A tryptophan on the surface of alpha-ribazole phosphatase from Burkholderiales marks the site of interest, where both helices of a 63-residue minibinder lay a leucine against it.

The target sequence is: MTAFHAWRHPRPQHVAGRCIGRTDVAVDRRKAKRLAHRIRAAARREGWAHVVWSSPLRRCADVGRWLARWGWRHRIDARLCELDFGDWDGRRWDDIGAAPVDAWCADFLHGAPGGGESVAQLLSRCRALLHELPAQACIVAHAGWLNAARCVHDGVAPARAADWPAAPAYGARVSLPSRV

The starting binder is: MDPGDTPEDRALKEILWKLYAGRLAELERRLAADPGNEELRIKIEDLEALMRGILGFDPAAFR

A model of the two together, with the target as the first chain:
Amino acid sequence: MTAFHAWRHPRPQHVAGRCIGRTDVAVDRRKAKRLAHRIRAAARREGWAHVVWSSPLRRCADVGRWLARWGWRHRIDARLCELDFGDWDGRRWDDIGAAPVDAWCADFLHGAPGGGESVAQLLSRCRALLHELPAQACIVAHAGWLNAARCVHDGVAPARAADWPAAPAYGARVSLPSRV
Amino acid sequence: MDPGDTPEDRALKEILWKLYAGRLAELERRLAADPGNEELRIKIEDLEALMRGILGFDPAAFR
């Protein structure tokens, strides 16, 4: 498995208490710019090509657009999207309720929350993309996608929710070192 | 509450705690009544992990 350098997008605006998958919520323009600066500084320090990959969702893509203004190539790929939460998407967690979440927990890998996408489907598209990306690819993505990438990279099939890593902090870097 | 939380972080944590506290308390009551019950322990563990990994907060911060 080749090495990858990824960041979780900055904190989105006006989303407290909501399930956010494919709902295209915005991030503060200055927060996106600050993260883009951190990515550019890391690239200069570590010697990577000036190419960034992001999901099409603007909380990720806006970071890539800042880098593109500074001469980077910005590649958008839908396989970097967060888990599709189906009918849960955009709803408050207290309106969704605890019982559907508990049911998902009981069938974590294969259940499709809100009728959207299962974790197994997320893992599949993540694996496919990681095989296609160039070595040392720079990525801006979502918490669920980053956790899926960690599972794929580590060879872990998360049969239980307990196997799923904690969500990375907003704007945090997640590096996936080379594997044989 | 964690000292570094924004008002938005605290509001989210309170909503999610209200949503899941009853469920966790019920599982914990059942486990206390049946302490060798591995299935209940697994359910609690899985629910807490999903909160950390999907919902983005640690329920242990509320205990």
């Amino acid at each position: 498995m080749t090495a990858f350098h990824a960041w979780r997008h900055p904190r989105p605006q006006h989303v407290a208490g909501r399930c956010i998958g494919r709902t295209d919520v915005a991030v503060d323009r200055r927060k996106a710019k600050r993260l883009a600066h951190r990515i550019r500084a890391a690239a200069r320090r570590e010697g990577w090509a000036h190419v960034v990959w992001s999901s099409p969702l603007r909380r990720c893509a806006d970071v890539g657009r800042w880098l593109a203004r500074w001469g980077w190539r910005h590649r958008i790929d839908a396989r970097l999207c967060e888990l599709d939460f189906g009918d849960w998407d955009g709803r408050r967690w207290d309106d969704i309720g605890a019982a559907p979440v508990d049911a998902w927990c009981a069938d974590f890998l294969h259940g499709a929350p809100g009728g959207g996408e299962s974790v197994a489907q997320l893992l599949s598209r993540c694996r496919a993309l990681l095989h296609e990306l160039p070595a040392q690819a720079c990525i801006v993505a979502h918490a669920g996608w980053l956790n899926a990438a960690r599972c794929v990279h580590d060879g872990v099939a998360p049969a239980r929710a307990a196997d799923w890593p904690a969500a990375p902090a907003y704007g945090a870097r997640v590096s996936l070192p080379s594997r044989v | 509450m964690d000292p570094g939380d924004t008002p938005e972080d605290r509001a989210l944590k309170e909503i999610l705690w209200k949503l899941y506290a009853g469920r966790l308390a019920e599982l914990e009551r059942r486990l206390a009544a049946d302490p060798g019950n591995e299935e209940l322990r697994i359910k609690i563990e899985d629910l807490e992990a999903l909160m950390r990994g999907i919902l983005g907060f640690d329920p242990a911060a509320f205990r």

That tryptophan is the target's W93, and the leucines are the binder's L16 and L55. Binder helix 1 runs from target R11 past W93 to D102. Helix 2 covers a hydrophobic patch around target W104, F108 and W164 and follows the stretch from R160 to A167. Every structure here, and every gain, loss or tie in binding, is a computed estimate rather than a measurement. Each variant changes the working design, meaning the best binder so far.

## Variant 1: D46I

Binder D46, on helix 2, forms a salt bridge with target R160, touches A161 and hydrogen-bonds to the backbone of A162. The binder carrying D46I is predicted to underperform the working design.

The model cannot place this variant reliably, so its contacts are unknown. Isoleucine offers neither charge nor a side-chain hydrogen bond, which probably suits this polar spot poorly. D46 stays.

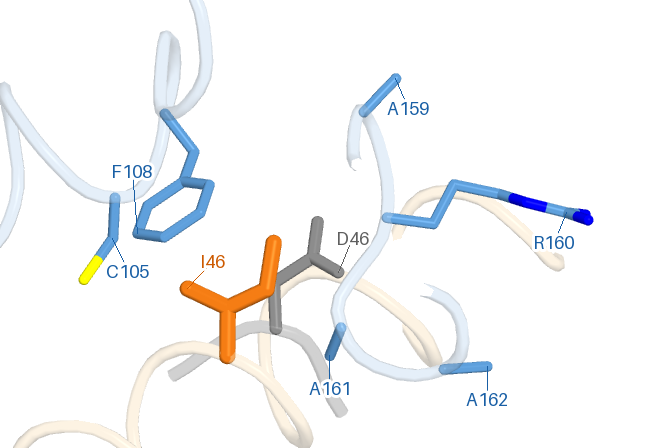
D46I near target R160, A161 and A162, with the old side chain in gray, the new one in orange and target residues in blue. Throughout, dashed lines are the polar contacts of just the one model drawn; the description keeps to bonds found in a majority of the models.

## Variant 2: A49M

One turn along, binder A49 rests against target A162. For A49M, predicted binding is lower.

Again the pose is too uncertain to interpret. Methionine may simply be too long for the space, and alanine remains.

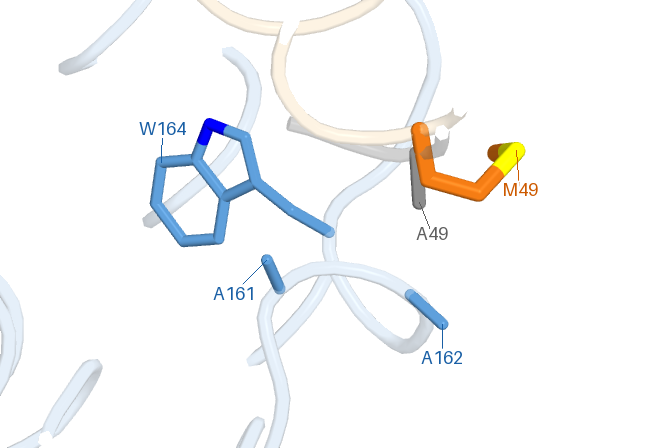
A49M beside target A161, A162 and W164.

## Variant 3: L50F

Binder L50 sits on the hydrophobic patch, among target V101, W104, C105, F108 and A161. L50F sends predicted binding sharply up against the working design.

The phenylalanine keeps V101, W104 and C105, gives up F108 and A161, and reaches W93. Binder I54 picks up target F108, while helix 1 loses the salt bridge from D9 to target R11. A broad aromatic ring meeting both W93 and W104 is the likely source of the gain. L50F is carried forward.

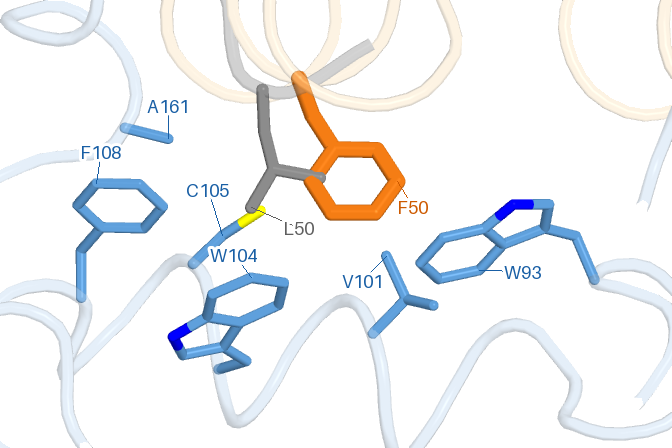
L50F among target W93, V101, W104, C105 and F108.

## Variant 4: E8D

Binder E8, early in helix 1, has no lasting contact with the target. With E8D, the binder matches the working design in predicted binding.

The aspartate finds no steady partner either. Shortening an unengaged side chain while keeping its charge presumably changes little, and E8 is retained.

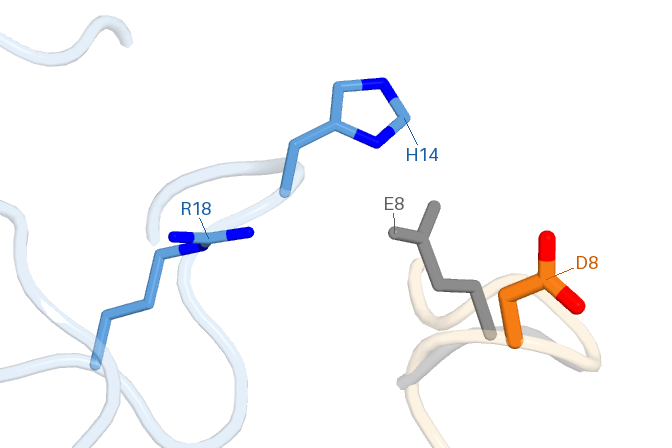
E8D with target H14 and R18.

## Variant 5: L12D

In the working design, binder L12 leans on target R92. For L12D, computed binding is higher.

The aspartate forms a salt bridge with target R11 and lies against A16. Binder E8 and D9 now pair with R11 as well. This cluster of acids around the arginine probably holds the start of helix 1 better than the leucine does. L12D joins the working design.

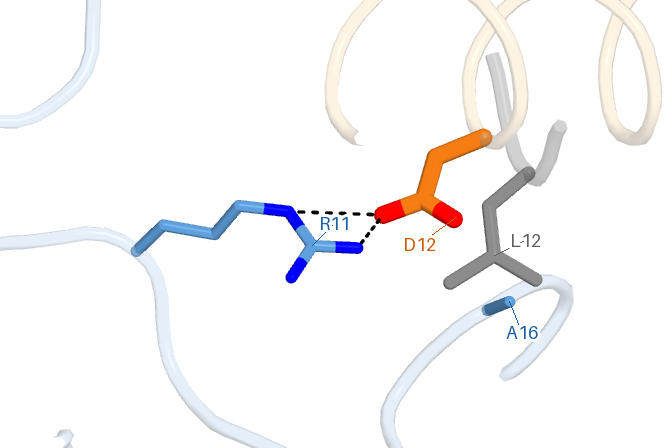
L12D near target R11 and A16, with the old binder laid onto the new pose.

## Variant 6: A49M

With F50 and D12 in place, binder A49 touches target A161 and A162. A49M in this setting brings predicted binding down.

The methionine extends to target F108 and W164, but binder D46 loses its packing against target R160. The added bulk may lever helix 2 out of a close fit, so touching more of the target need not help. A49 stays.

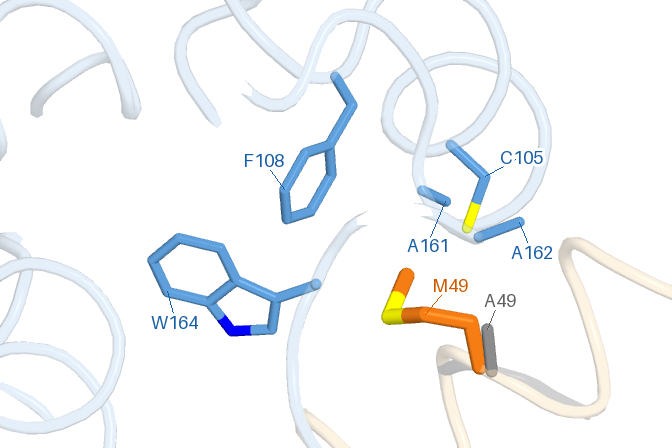
A49M among target F108, A161, A162 and W164.

## Variant 7: R52K

Binder R52 lies against target A166, and its backbone hydrogen-bonds to that of A167. The binder carrying R52K is predicted to bind about as well as the working design.

Lysine preserves both interactions, as one might expect when the hydrogen bond belongs to the main chain and either long side chain can cover A166. The working design keeps R52.

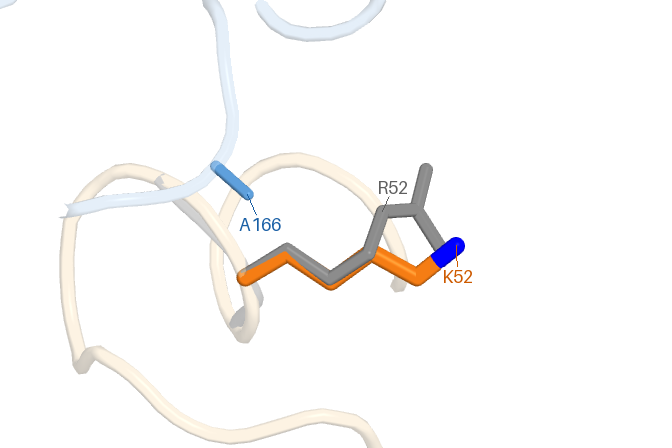
R52K beside target A166.

## Variant 8: G53W

Binder G53, on helix 2, only grazes target N147 and the loop from W164 to A167. For G53W, predicted binding is far lower.

The indole presses against target F108, W164, A166 and A167. Over on helix 1, binder E8 and D12 lose their salt bridges to target R11, and D12 pairs with target R92 instead. Glycine probably allows a close approach to the loop, and making room for tryptophan appears to disturb distant contacts. G53 remains.

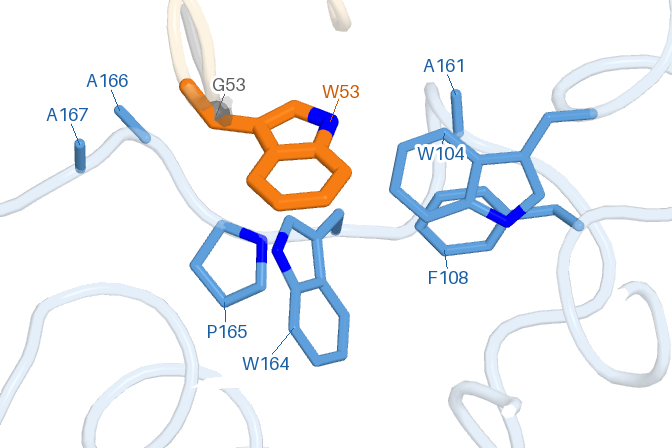
G53W with target F108, W164, A166 and A167.

## Variant 9: I54A

Binder I54 nestles among the aromatic rings of target W93, W104, F108 and W164. I54A takes computed binding steeply down from the working design.

Alanine makes no sustained contact with the target. Its methyl group likely leaves a hollow where isoleucine buries hydrophobic surface, so I54 is kept.

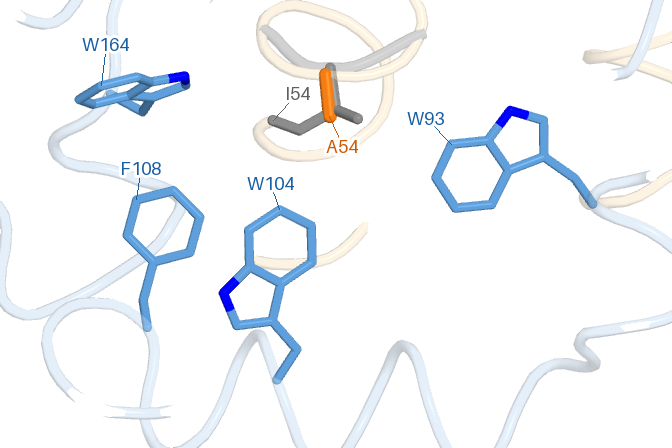
I54A among target W93, W104, F108 and W164.

## Variant 10: A49W

Binder A49 still sits against target A161 and A162. The binder carrying A49W falls far short of the working design in predicted binding.

The tryptophan adds contacts with target W104, C105, F108 and W164 and hydrogen-bonds to the backbone of A161. However, the whole binder shifts: its E8 and D9 lose their salt bridges to target R11, while its D2 gains one. Taken with methionine, this suggests a penalty that grows with side-chain size. Alanine stays.

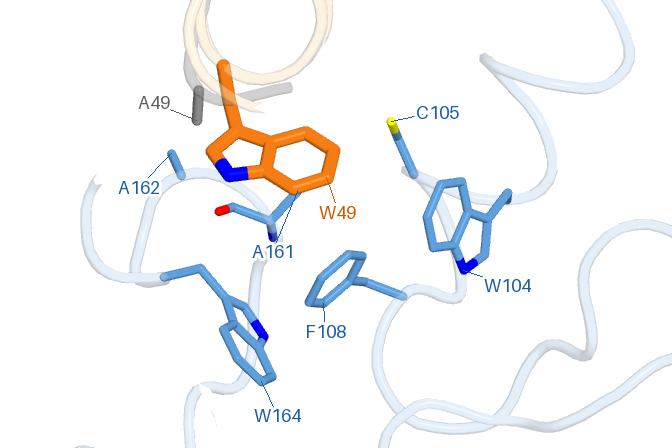
A49W with target W104, F108, A161, A162 and W164.

## Variant 11: L19D

Binder L19, on helix 1, rests on target W93 and D94. For L19D, predicted binding holds steady.

The aspartate loses W93 and sits close to the like charge of D94, while binder R23 gains contact with target A98. The contacts do not readily explain the tie, though a benefit from the smaller side chain might offset the repulsion. The change is not carried forward.

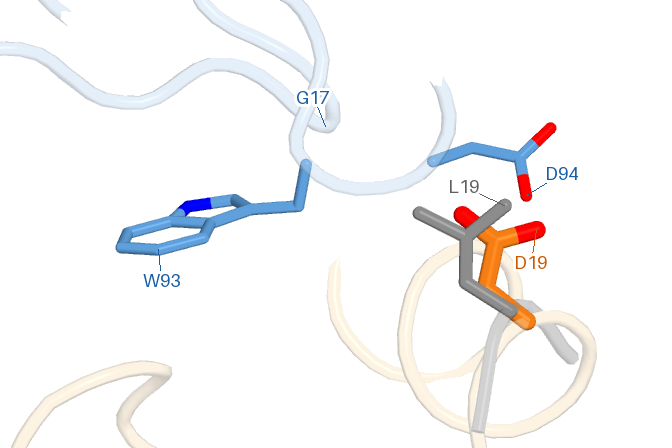
L19D near target G17, W93 and D94.

## Variant 12: D46E

Binder D46 still pairs with target R160, touches A161 and bonds to the backbone of A162. D46E leaves modelled binding flat against the working design.

The glutamate trades those interactions for contact with target C105, and binder I42 and I54 also lose some packing. The tie is hard to explain from contacts alone. Since isoleucine fares worse here, acidic or polar character may matter more than the exact geometry. D46 is retained.

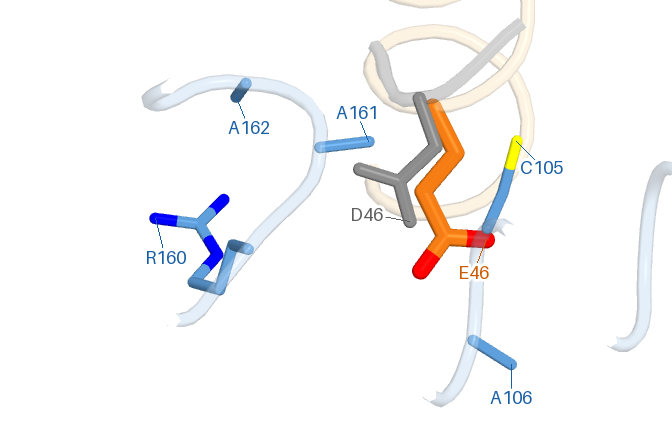
D46E with target C105, R160, A161 and A162.

## Variant 13: L19A

The working design still has L19 against target W93 and D94. The binder carrying L19A is predicted to outperform it.

Alanine keeps both contacts. Binder Y20 now hydrogen-bonds to the target backbone at W93 and G97, and binder D12 does so at G17, although I54 loses target F108. A small side chain probably lets helix 1 settle closer, without the repulsion that aspartate brings. L19A enters the working design.

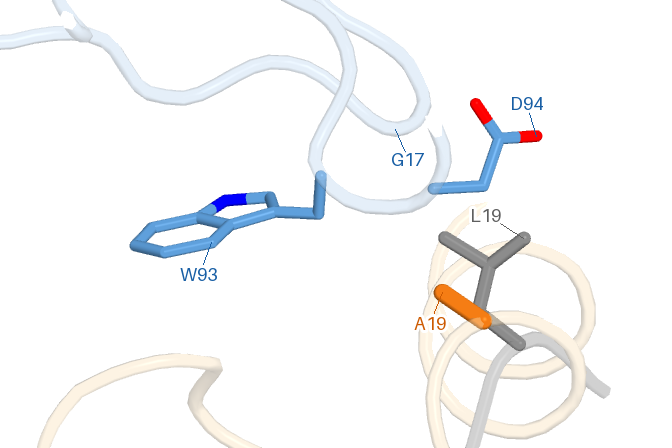
L19A near target G17, W93 and D94.

## Variant 14: R23H

Binder R23 touches target A98 and forms a salt bridge with D102. For R23H, computed binding is about the same.

Histidine lies against both residues and hydrogen-bonds to D102, while binder D12 loses its bond to target G17. A hydrogen-bonding partner for D102 seems to serve about as well as a charged one. R23 stays.

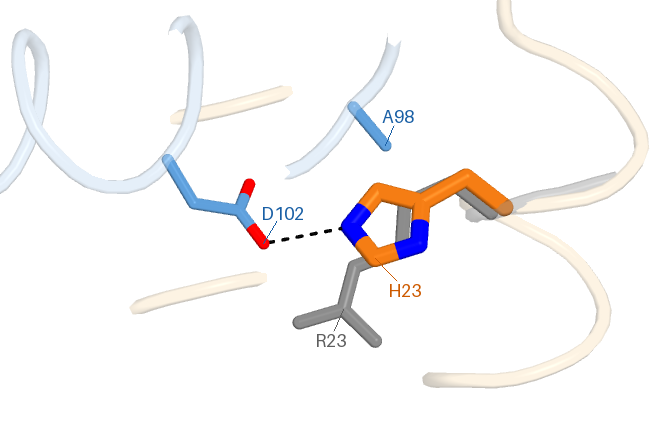
R23H beside target A98 and D102.

## Variant 15: F50I

Binder F50 contacts target W93, V101, W104 and C105. F50I moves predicted binding down from the working design.

Isoleucine touches the same residues as the original leucine, regaining F108 and A161 but missing W93. Both aliphatic residues thus rank below phenylalanine, which supports the idea that the ring's reach to W93 matters. F50 is kept.

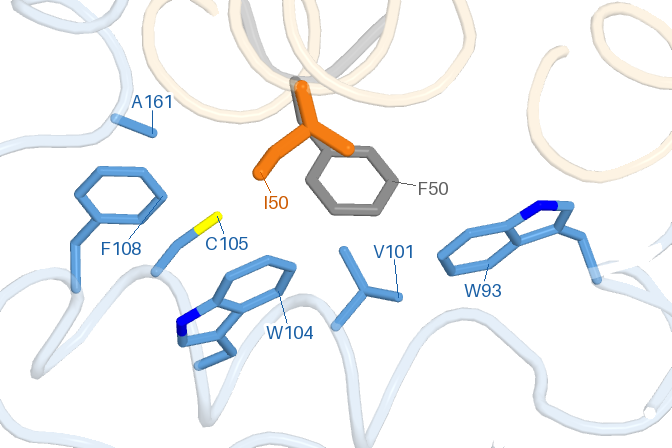
F50I among target W93, V101, W104, C105 and F108.

## The best design and what the target favors

The best design carries L12D, L19A and L50F. It is predicted to bind far better than the start, and its interface is modelled with confidence.

Its sequence is: MDPGDTPEDRADKEILWKAYAGRLAELERRLAADPGNEELRIKIEDLEAFMRGILGFDPAAFR

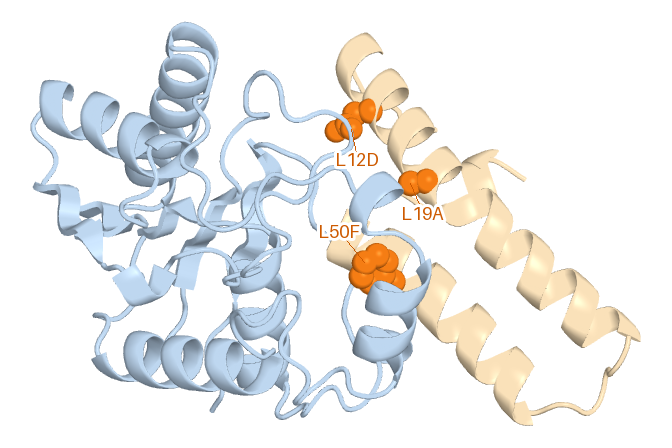
The final complex, with the target in pale blue, the binder in pale orange and the changed side chains D12, A19 and F50 as orange spheres.

The predictions favor a hydrophobic core on binder helix 2, with phenylalanine at 50 spanning target W93 and W104, and isoleucine at 54 filling the space among W93, W104 and W164. Beside that core they favor small residues, alanine at 49 and glycine at 53. Binder position 46, near target R160, takes either acid, and 52 takes arginine or lysine.

On helix 1, they favor aspartate at 12 facing target R11, and alanine at 19, which appears to let binder Y20 reach the target backbone. At 23, either arginine or histidine can partner target D102.

By these predictions, the changes to avoid are added bulk at 49 or 53, truncation of 54, leucine or isoleucine at 50, and a hydrophobic replacement for the acid at 46.